Student: The target is a phage/plasmid replication protein of the II/X family from Gammaproteobacteria, possibly a single domain of it: ELELYNDSKIKQLLRDAYSTMTPKGNISYAKADRLFRFYMTLCDRGYQELKAHSSKATLHRNMRDLMAIGFSKADLQNLSEGERMPLAQVLNFSVA

The starting binder is a nanobody: EVQLVESGGGLVQAGGSLRLSCVASGIAISKLSLAWYRQPPGNERDWVATIIKENLLYADSVKGRFTVSRDNAKNTLYLQMNSLEPEDTATYYCWDLGRNIWGQGTLVTVSS

Predicted starting complex, target first:
Amino acid sequence: ELELYNDSKIKQLLRDAYSTMTPKGNISYAKADRLFRFYMTLCDRGYQELKAHSSKATLHRNMRDLMAIGFSKADLQNLSEGERMPLAQVLNFSVA
Amino acid sequence: EVQLVESGGGLVQAGGSLRLSCVASGIAISKLSLAWYRQPPGNERDWVATIIKENLLYADSVKGRFTVSRDNAKNTLYLQMNSLEPEDTATYYCWDLGRNIWGQGTLVTVSS
């Protein structure tokens, strides 16, 4: 279904952006996966609800990290409970 | 030990061009996801552009005017800024997305 496809694509984009090399040479997705959980929580609860119940520092950092992969600050802040971002709006590159 | 150092900022007239550099050390730049952010005087940092693998992303406000590129031999990320406007005045920062490492910033001032 479209929602599952969009979530999976966003998870992969976050993993592409936020993977790091561990000292042993393995790839870590820890930051990406935490950001994906934040994104899902934001979509499930909406921005105003999450803002009211999150620390300012954590909210600011996670919003910054989502905006770095193409999320609009305004669009993230205008999310209501249960909304999902359209895929084309999130992914600021050509779909082939 | 990943370090990022920006340079190339300065004073430029509106309509002019400027190229910023971000030199990486401690890791090959081809292995990094990097972004340019800018902080106008008295304001929060705003996203400008991101490179993830071969994908380039730009804020709407800079599309068509700014171009990101890499030079792997020099371990350097570039931001080519054309058609500069006074609203582009800011300190520009290079940021490593995965490690949350920022450079020190380089000031760009665009005069009318």

Where do they meet?

Tutor: In the model, the nanobody covers a mostly helical surface that includes the target's Asp16, Ala17, Tyr18, Lys31, Arg64, Ala68 and Ile69, and reaches a loop at Asn92 and Phe93. All three CDRs take part, along with framework residues such as Tyr37 and Trp47. Numbering is sequential along each chain, with no antibody scheme. The structures and rankings here are all computed, and none reflects a measured affinity.

Student: How does Trp95Asp, in the binder's CDR3, compare with the start?

Tutor: It ranks lower. The tryptophan lies against the target's Tyr18, Arg64 and Ala68, whereas the aspartate variant has no reliable pose. An acid might seem a natural partner for Arg64, but it may be costly to shield a charge from water here. The start remains the running best.

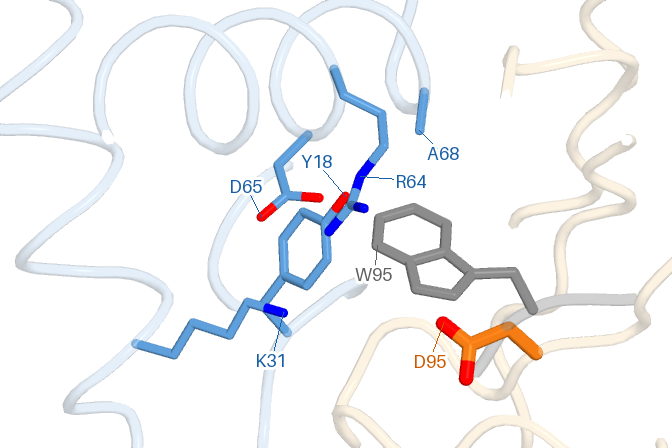
Trp95Asp near the target's Tyr18, Arg64 and Ala68, with the old side chain gray, the new one orange and target residues blue. Throughout, dashed lines are the polar contacts of just the one model drawn; the discussion ignores those that don't recur across predictions.

Student: What about Leu97Asp, in the same loop?

Tutor: The calculation disfavors it. Leu97 rests its side chain on the target's Tyr18, while its backbone hydrogen-bonds to Lys31. With aspartate the model cannot place the binder confidently. Presumably a short, charged group is a poor substitute for hydrocarbon beside an aromatic ring, even with a lysine nearby.

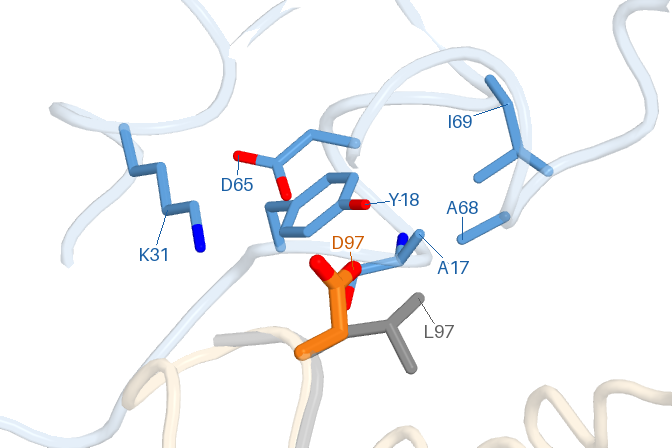
Leu97Asp laid onto the earlier pose, with the target's Tyr18 and Lys31.

Student: And Thr50Ile together with Ile52Phe, in CDR2?

Tutor: That candidate scores below the start. Thr50 hydrogen-bonds to the backbone of the target's Ala68, and Ile52 fits against Asp16, Ala17 and Ile69. Isoleucine at 50 has no hydroxyl to offer, and phenylalanine at 52 may be too bulky. No dependable pose emerges, and either mutation could be responsible.

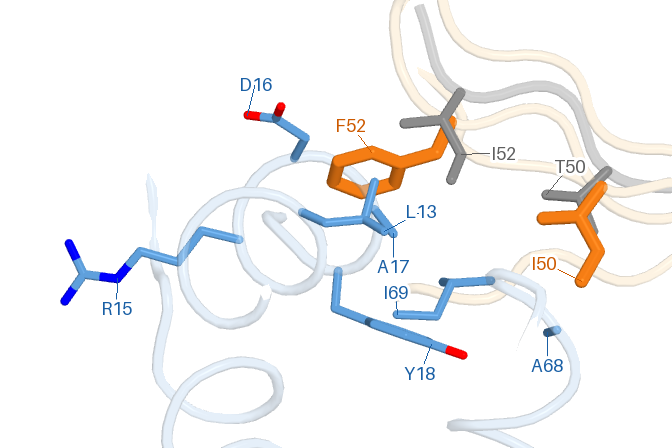
Thr50Ile and Ile52Phe laid onto the earlier pose, near the target's Asp16, Ala17, Ala68 and Ile69.

Student: What does Lys53Asp do, also in CDR2?

Tutor: It ranks lower. Lys53 touches the target's Asp16 and forms a salt bridge with it. Reversing the charge would put two acids side by side, a likely reason why the variant's placement becomes uncertain. The starting sequence is still the running best.

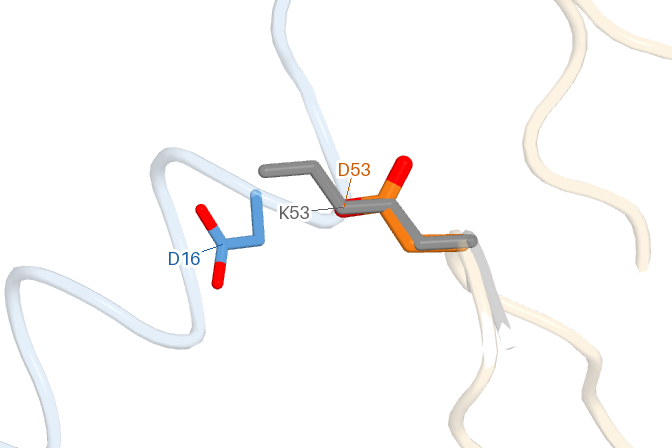
Lys53Asp laid onto the earlier pose, beside the target's Asp16.

Student: Suppose Asn55Met in CDR2 is combined with Gly98Pro in CDR3?

Tutor: The pair ranks far higher and becomes the running best. Asn55 has no consistent partner, but methionine reaches the target's Leu13 and Phe93, hydrophobic residues that suit its flexible, nonpolar chain. Gly98 only grazes Ala17, Tyr18, Thr20 and Lys31, whereas proline settles against Tyr18, Ser19 and Thr20 and may stiffen the loop. The binder's Arg99 also comes to rest on Thr20. This candidate alone cannot divide the credit between the mutations.

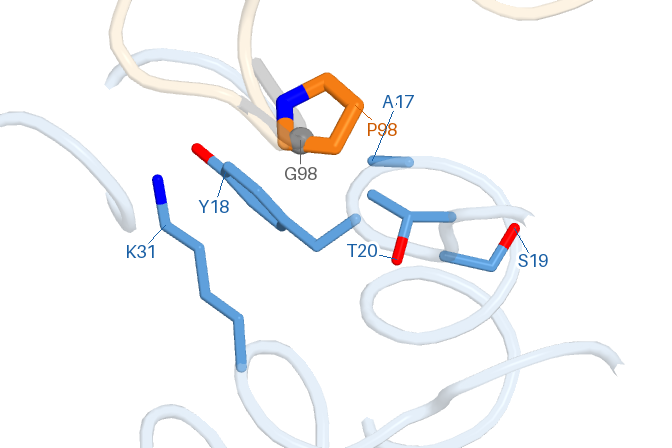
Gly98Pro with the target's Tyr18, Ser19 and Thr20.

Student: On that background, how does Leu57Phe in CDR2 fare?

Tutor: It scores above the running best and takes its place. Leucine here touches the target's Ile69 and Phe93, and the larger ring keeps both while extending to Leu13. It plausibly fills out the hydrophobic patch that Met55 also uses. Elsewhere, the binder's Leu56 gains contact with Ser94, and its Trp102 leaves Arg64.

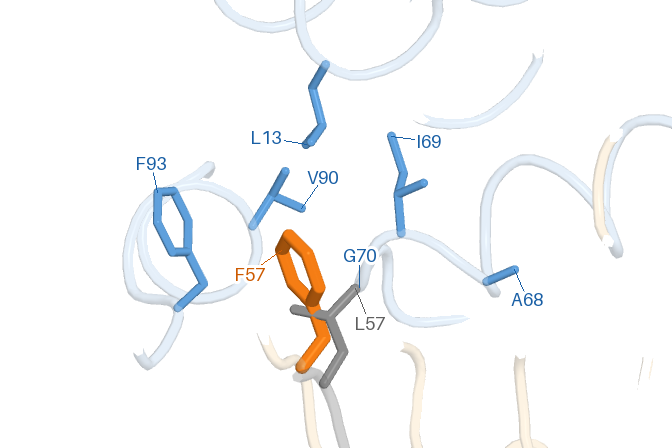
Leu57Phe among the target's Leu13, Ile69 and Phe93.

Student: What happens with Phe57Trp plus Pro98Val?

Tutor: They are strongly disfavored by the calculation, so Phe57 and Pro98 stay. Locally, little looks amiss. Tryptophan keeps the target's Leu13, Ile69 and Phe93 and adds hydrogen bonds to the backbone of Ile69 and Val90, while valine touches Tyr18 and Thr20 as proline does. However, the binder's Ser33 no longer packs against Ala17, nor its Ile52 against Asp16. The binder may be shifting on the surface, though the contacts do not reveal which mutation is behind it.

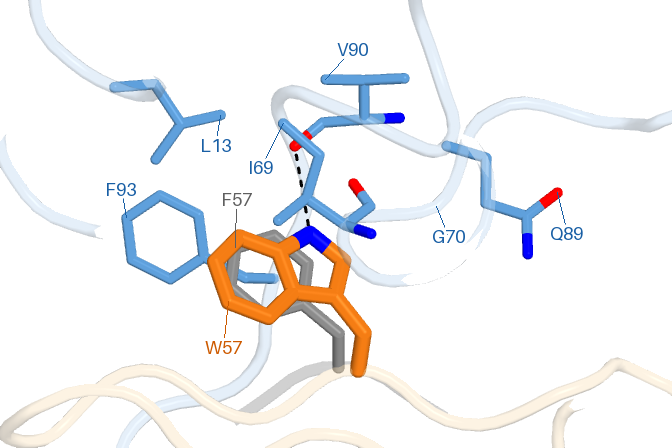
Phe57Trp with the target's Leu13, Ile69, Val90 and Phe93.

Student: And Met55Asn, which restores the original residue?

Tutor: It ranks far lower and is dropped. Methionine's contacts with the target's Leu13 and Phe93 vanish, and asparagine merely brushes Ser94, which the binder's Leu56 stops packing against. Because this mutation comes alone, it shows that Met55 matters to the prediction in its own right, probably by covering nonpolar surface that a short amide cannot.

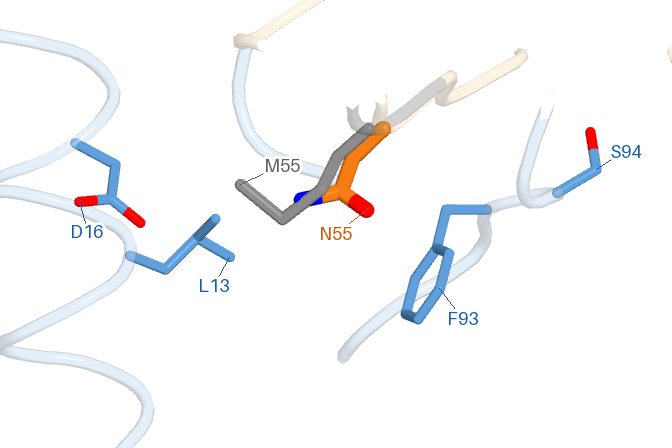
Met55Asn near the target's Leu13, Phe93 and Ser94.

Student: Back in CDR3, what about Trp95Phe with Leu97Ile?

Tutor: This candidate scores far below the running best. In that design, Trp95 meets the target's Arg64, Asp65 and Ala68, while Leu97 lies on Tyr18 and Ala68 and keeps its backbone bond to Lys31. Both replacements preserve hydrophobic character, yet the model finds no convincing arrangement. Shape may be the trouble, though this pairing cannot say at which position.

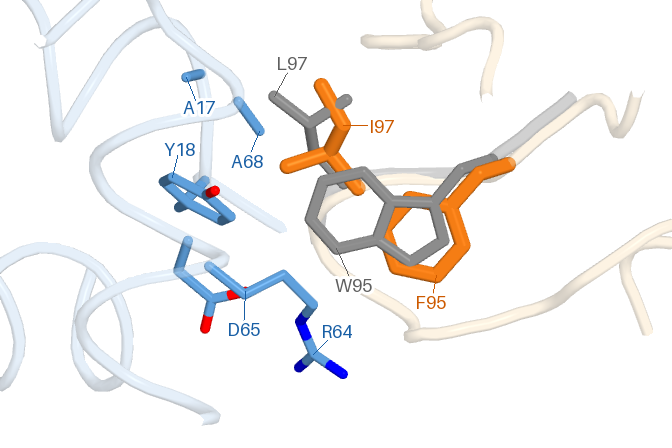
Trp95Phe and Leu97Ile with the target's Tyr18, Arg64, Asp65 and Ala68.

Student: How does Thr50Ser do in CDR2?

Tutor: The calculation favors it, making it the new running best. Serine retains a hydroxyl and the hydrogen bond to the backbone of the target's Ala68, and the binder's framework Trp47 gains contact with Met67. Losing threonine's methyl group may let the surfaces settle a little closer. An intact hydroxyl also distinguishes this candidate from the earlier one with isoleucine here.

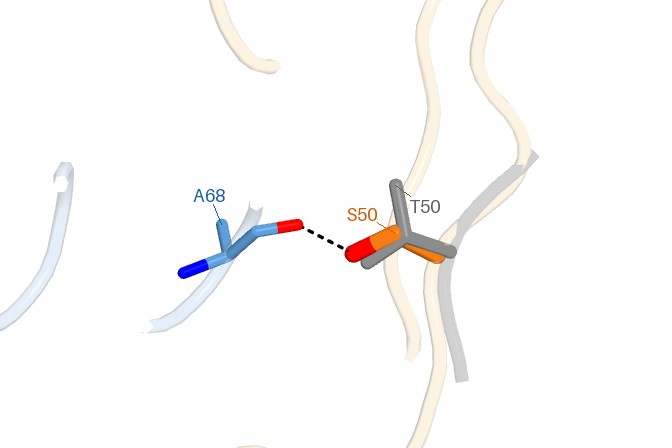
Thr50Ser beside the target's Ala68.

Student: With Ser50 in place, what of Ile52Thr and Pro98Arg together?

Tutor: They rank far lower, and neither is kept. Ile52 normally sits against the target's Asp16, Ala17 and Ile69, and Pro98 against Tyr18 and Thr20, but the variant has no trustworthy pose. Threonine offers less nonpolar surface, and arginine brings a long, positive chain near the target's Lys31. Either could plausibly unsettle the interface.

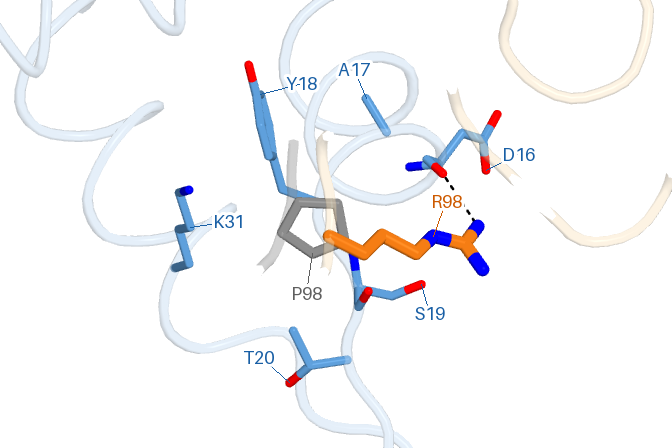
Pro98Arg near the target's Tyr18, Thr20 and Lys31.

Student: And Ser33Lys in CDR1, paired with Ile52Leu?

Tutor: The result falls far below the running best. Ser33 touches the target's Ala17 and hydrogen-bonds to its backbone. Lysine touches both Asp16 and Ala17 but bonds to the backbone of Asp16 instead, while leucine at 52 keeps Ala17 and Ile69 and loses Asp16.

Further away, the binder's Asp46 gains a salt bridge with Lys73, and its Trp95 meets Tyr18. But Met55 and Phe57 both lose the target's Leu13, and Pro98 loses Thr20. This suggests a displaced binder whose new contacts do not repay the lost packing, with neither mutation singled out.

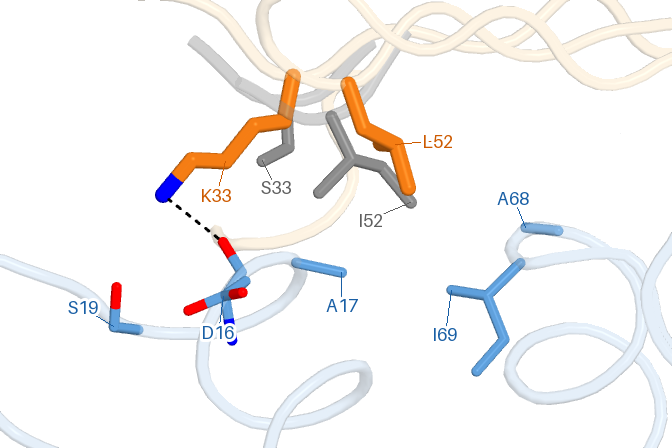
Ser33Lys and Ile52Leu with the target's Asp16, Ala17 and Ile69.

Student: What does Leu97Ile do by itself?

Tutor: It is heavily disfavored. Leucine's packing on the target's Tyr18 and Ala68 and its backbone bond to Lys31 give way to an unresolved pose. Isoleucine has the same atoms but branches nearer the backbone, which may spoil the fit or the loop's shape. With the aspartate result, this suggests a need for both nonpolar character and leucine's geometry. It could also account for the earlier drop alongside Trp95Phe, leaving that mutation's own effect unknown.

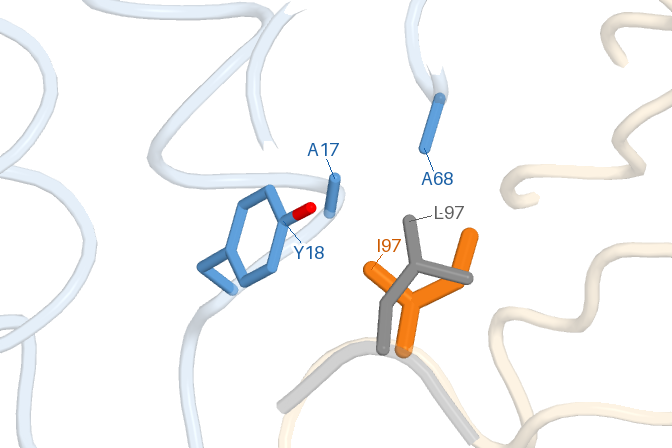
Leu97Ile beside the target's Tyr18 and Ala68.

Student: And Trp95Asn alone?

Tutor: It ranks about level, so the running best keeps its tryptophan. Trp95 now touches the target's Arg64 and Asp65, whereas asparagine makes no lasting contact. The large ring therefore seems dispensable in this design. The earlier result with aspartate may reflect its charge, or a starting interface that depends more on the tryptophan, and the different backgrounds leave that open.

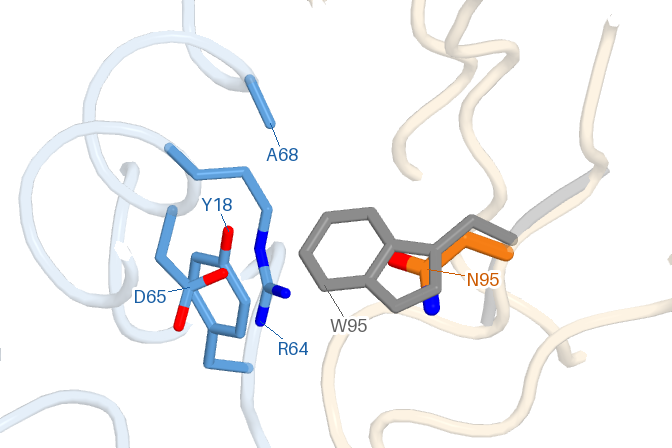
Trp95Asn near the target's Arg64 and Asp65.

Student: How about Tyr58Arg in CDR2 with Pro98Thr?

Tutor: That combination scores far below the running best. Tyr58 hardly reaches the target's Ser94, and arginine forms a hydrogen bond to it. The binder's Ile51 also gains Ala96, and its Lys63 bonds to Asn92. Yet threonine at 98 gives up Tyr18 and Thr20 and only skims Lys31, while Ser33 loses its packing on Ala17 and Ile52 loses Asp16. The gains along the target's loop apparently fail to offset these losses, though the two mutations cannot be judged separately.

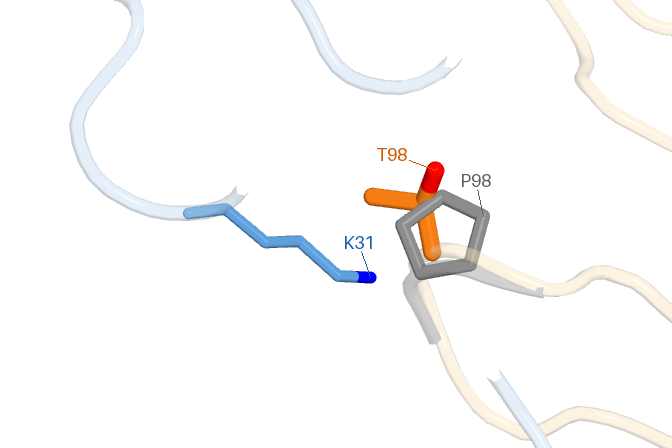
Pro98Thr near the target's Lys31, with the old binder laid onto the new pose.

Student: What is the effect of Phe57Ala?

Tutor: It ranks lower and is not carried forward. Alanine still touches the target's Phe93 but cannot reach Leu13 or Ile69. The binder's Ile52 picks up Phe93, while its Leu56 loses Ser94. Together with the leucine comparison, this suggests that the patch rewards a side chain large enough to span it.

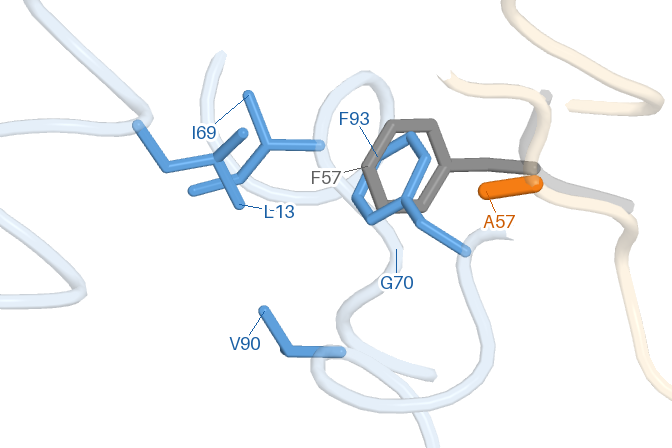
Phe57Ala among the target's Leu13, Ile69 and Phe93.

Student: Which design comes out best overall?

Tutor: The one carrying Thr50Ser, Asn55Met, Leu57Phe and Gly98Pro. It ranks far higher than the start, with moderate confidence in its predicted interface, and whether it really binds is unknown. Its sequence is: EVQLVESGGGLVQAGGSLRLSCVASGIAISKLSLAWYRQPPGNERDWVASIIKEMLFYADSVKGRFTVSRDNAKNTLYLQMNSLEPEDTATYYCWDLPRNIWGQGTLVTVSS

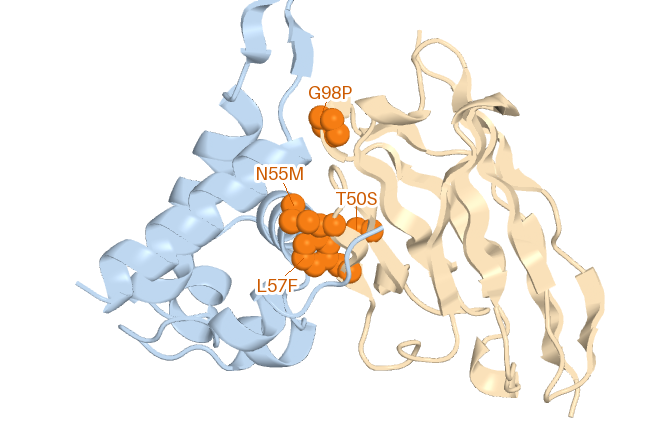
The whole final complex, with the target pale blue, the binder pale orange and side chains that differ from the start as orange spheres.

Student: So what does this target want from a binder?

Tutor: The predictions favor nonpolar cover for the target's Leu13, Ile69 and Phe93, supplied by the binder's Met55 and Phe57. Next to them, the backbones of the binder's Glu54 and Leu56 hydrogen-bond to the target's Ala96 and Ser94. The calculation also prefers a small hydroxyl at binder position 50 for the backbone of Ala68, a positive charge at 53 for Asp16, and leucine at 97 against Tyr18.

The binder's Ser33, Ile52 and Pro98 look worth keeping, although their replacements always come paired with another mutation. Its framework Tyr37 and Trp47 support the interface around the target's Arg64 and Ala68, and position 95 tolerates asparagine in the improved design.

The predictions argue against aspartate at binder positions 53, 95 or 97, isoleucine at 97, and shrinking 55 or 57. They also give little reward for extra hydrogen bonds or salt bridges that arrive at the cost of packing around the target's Leu13, Asp16, Ala17 and Tyr18.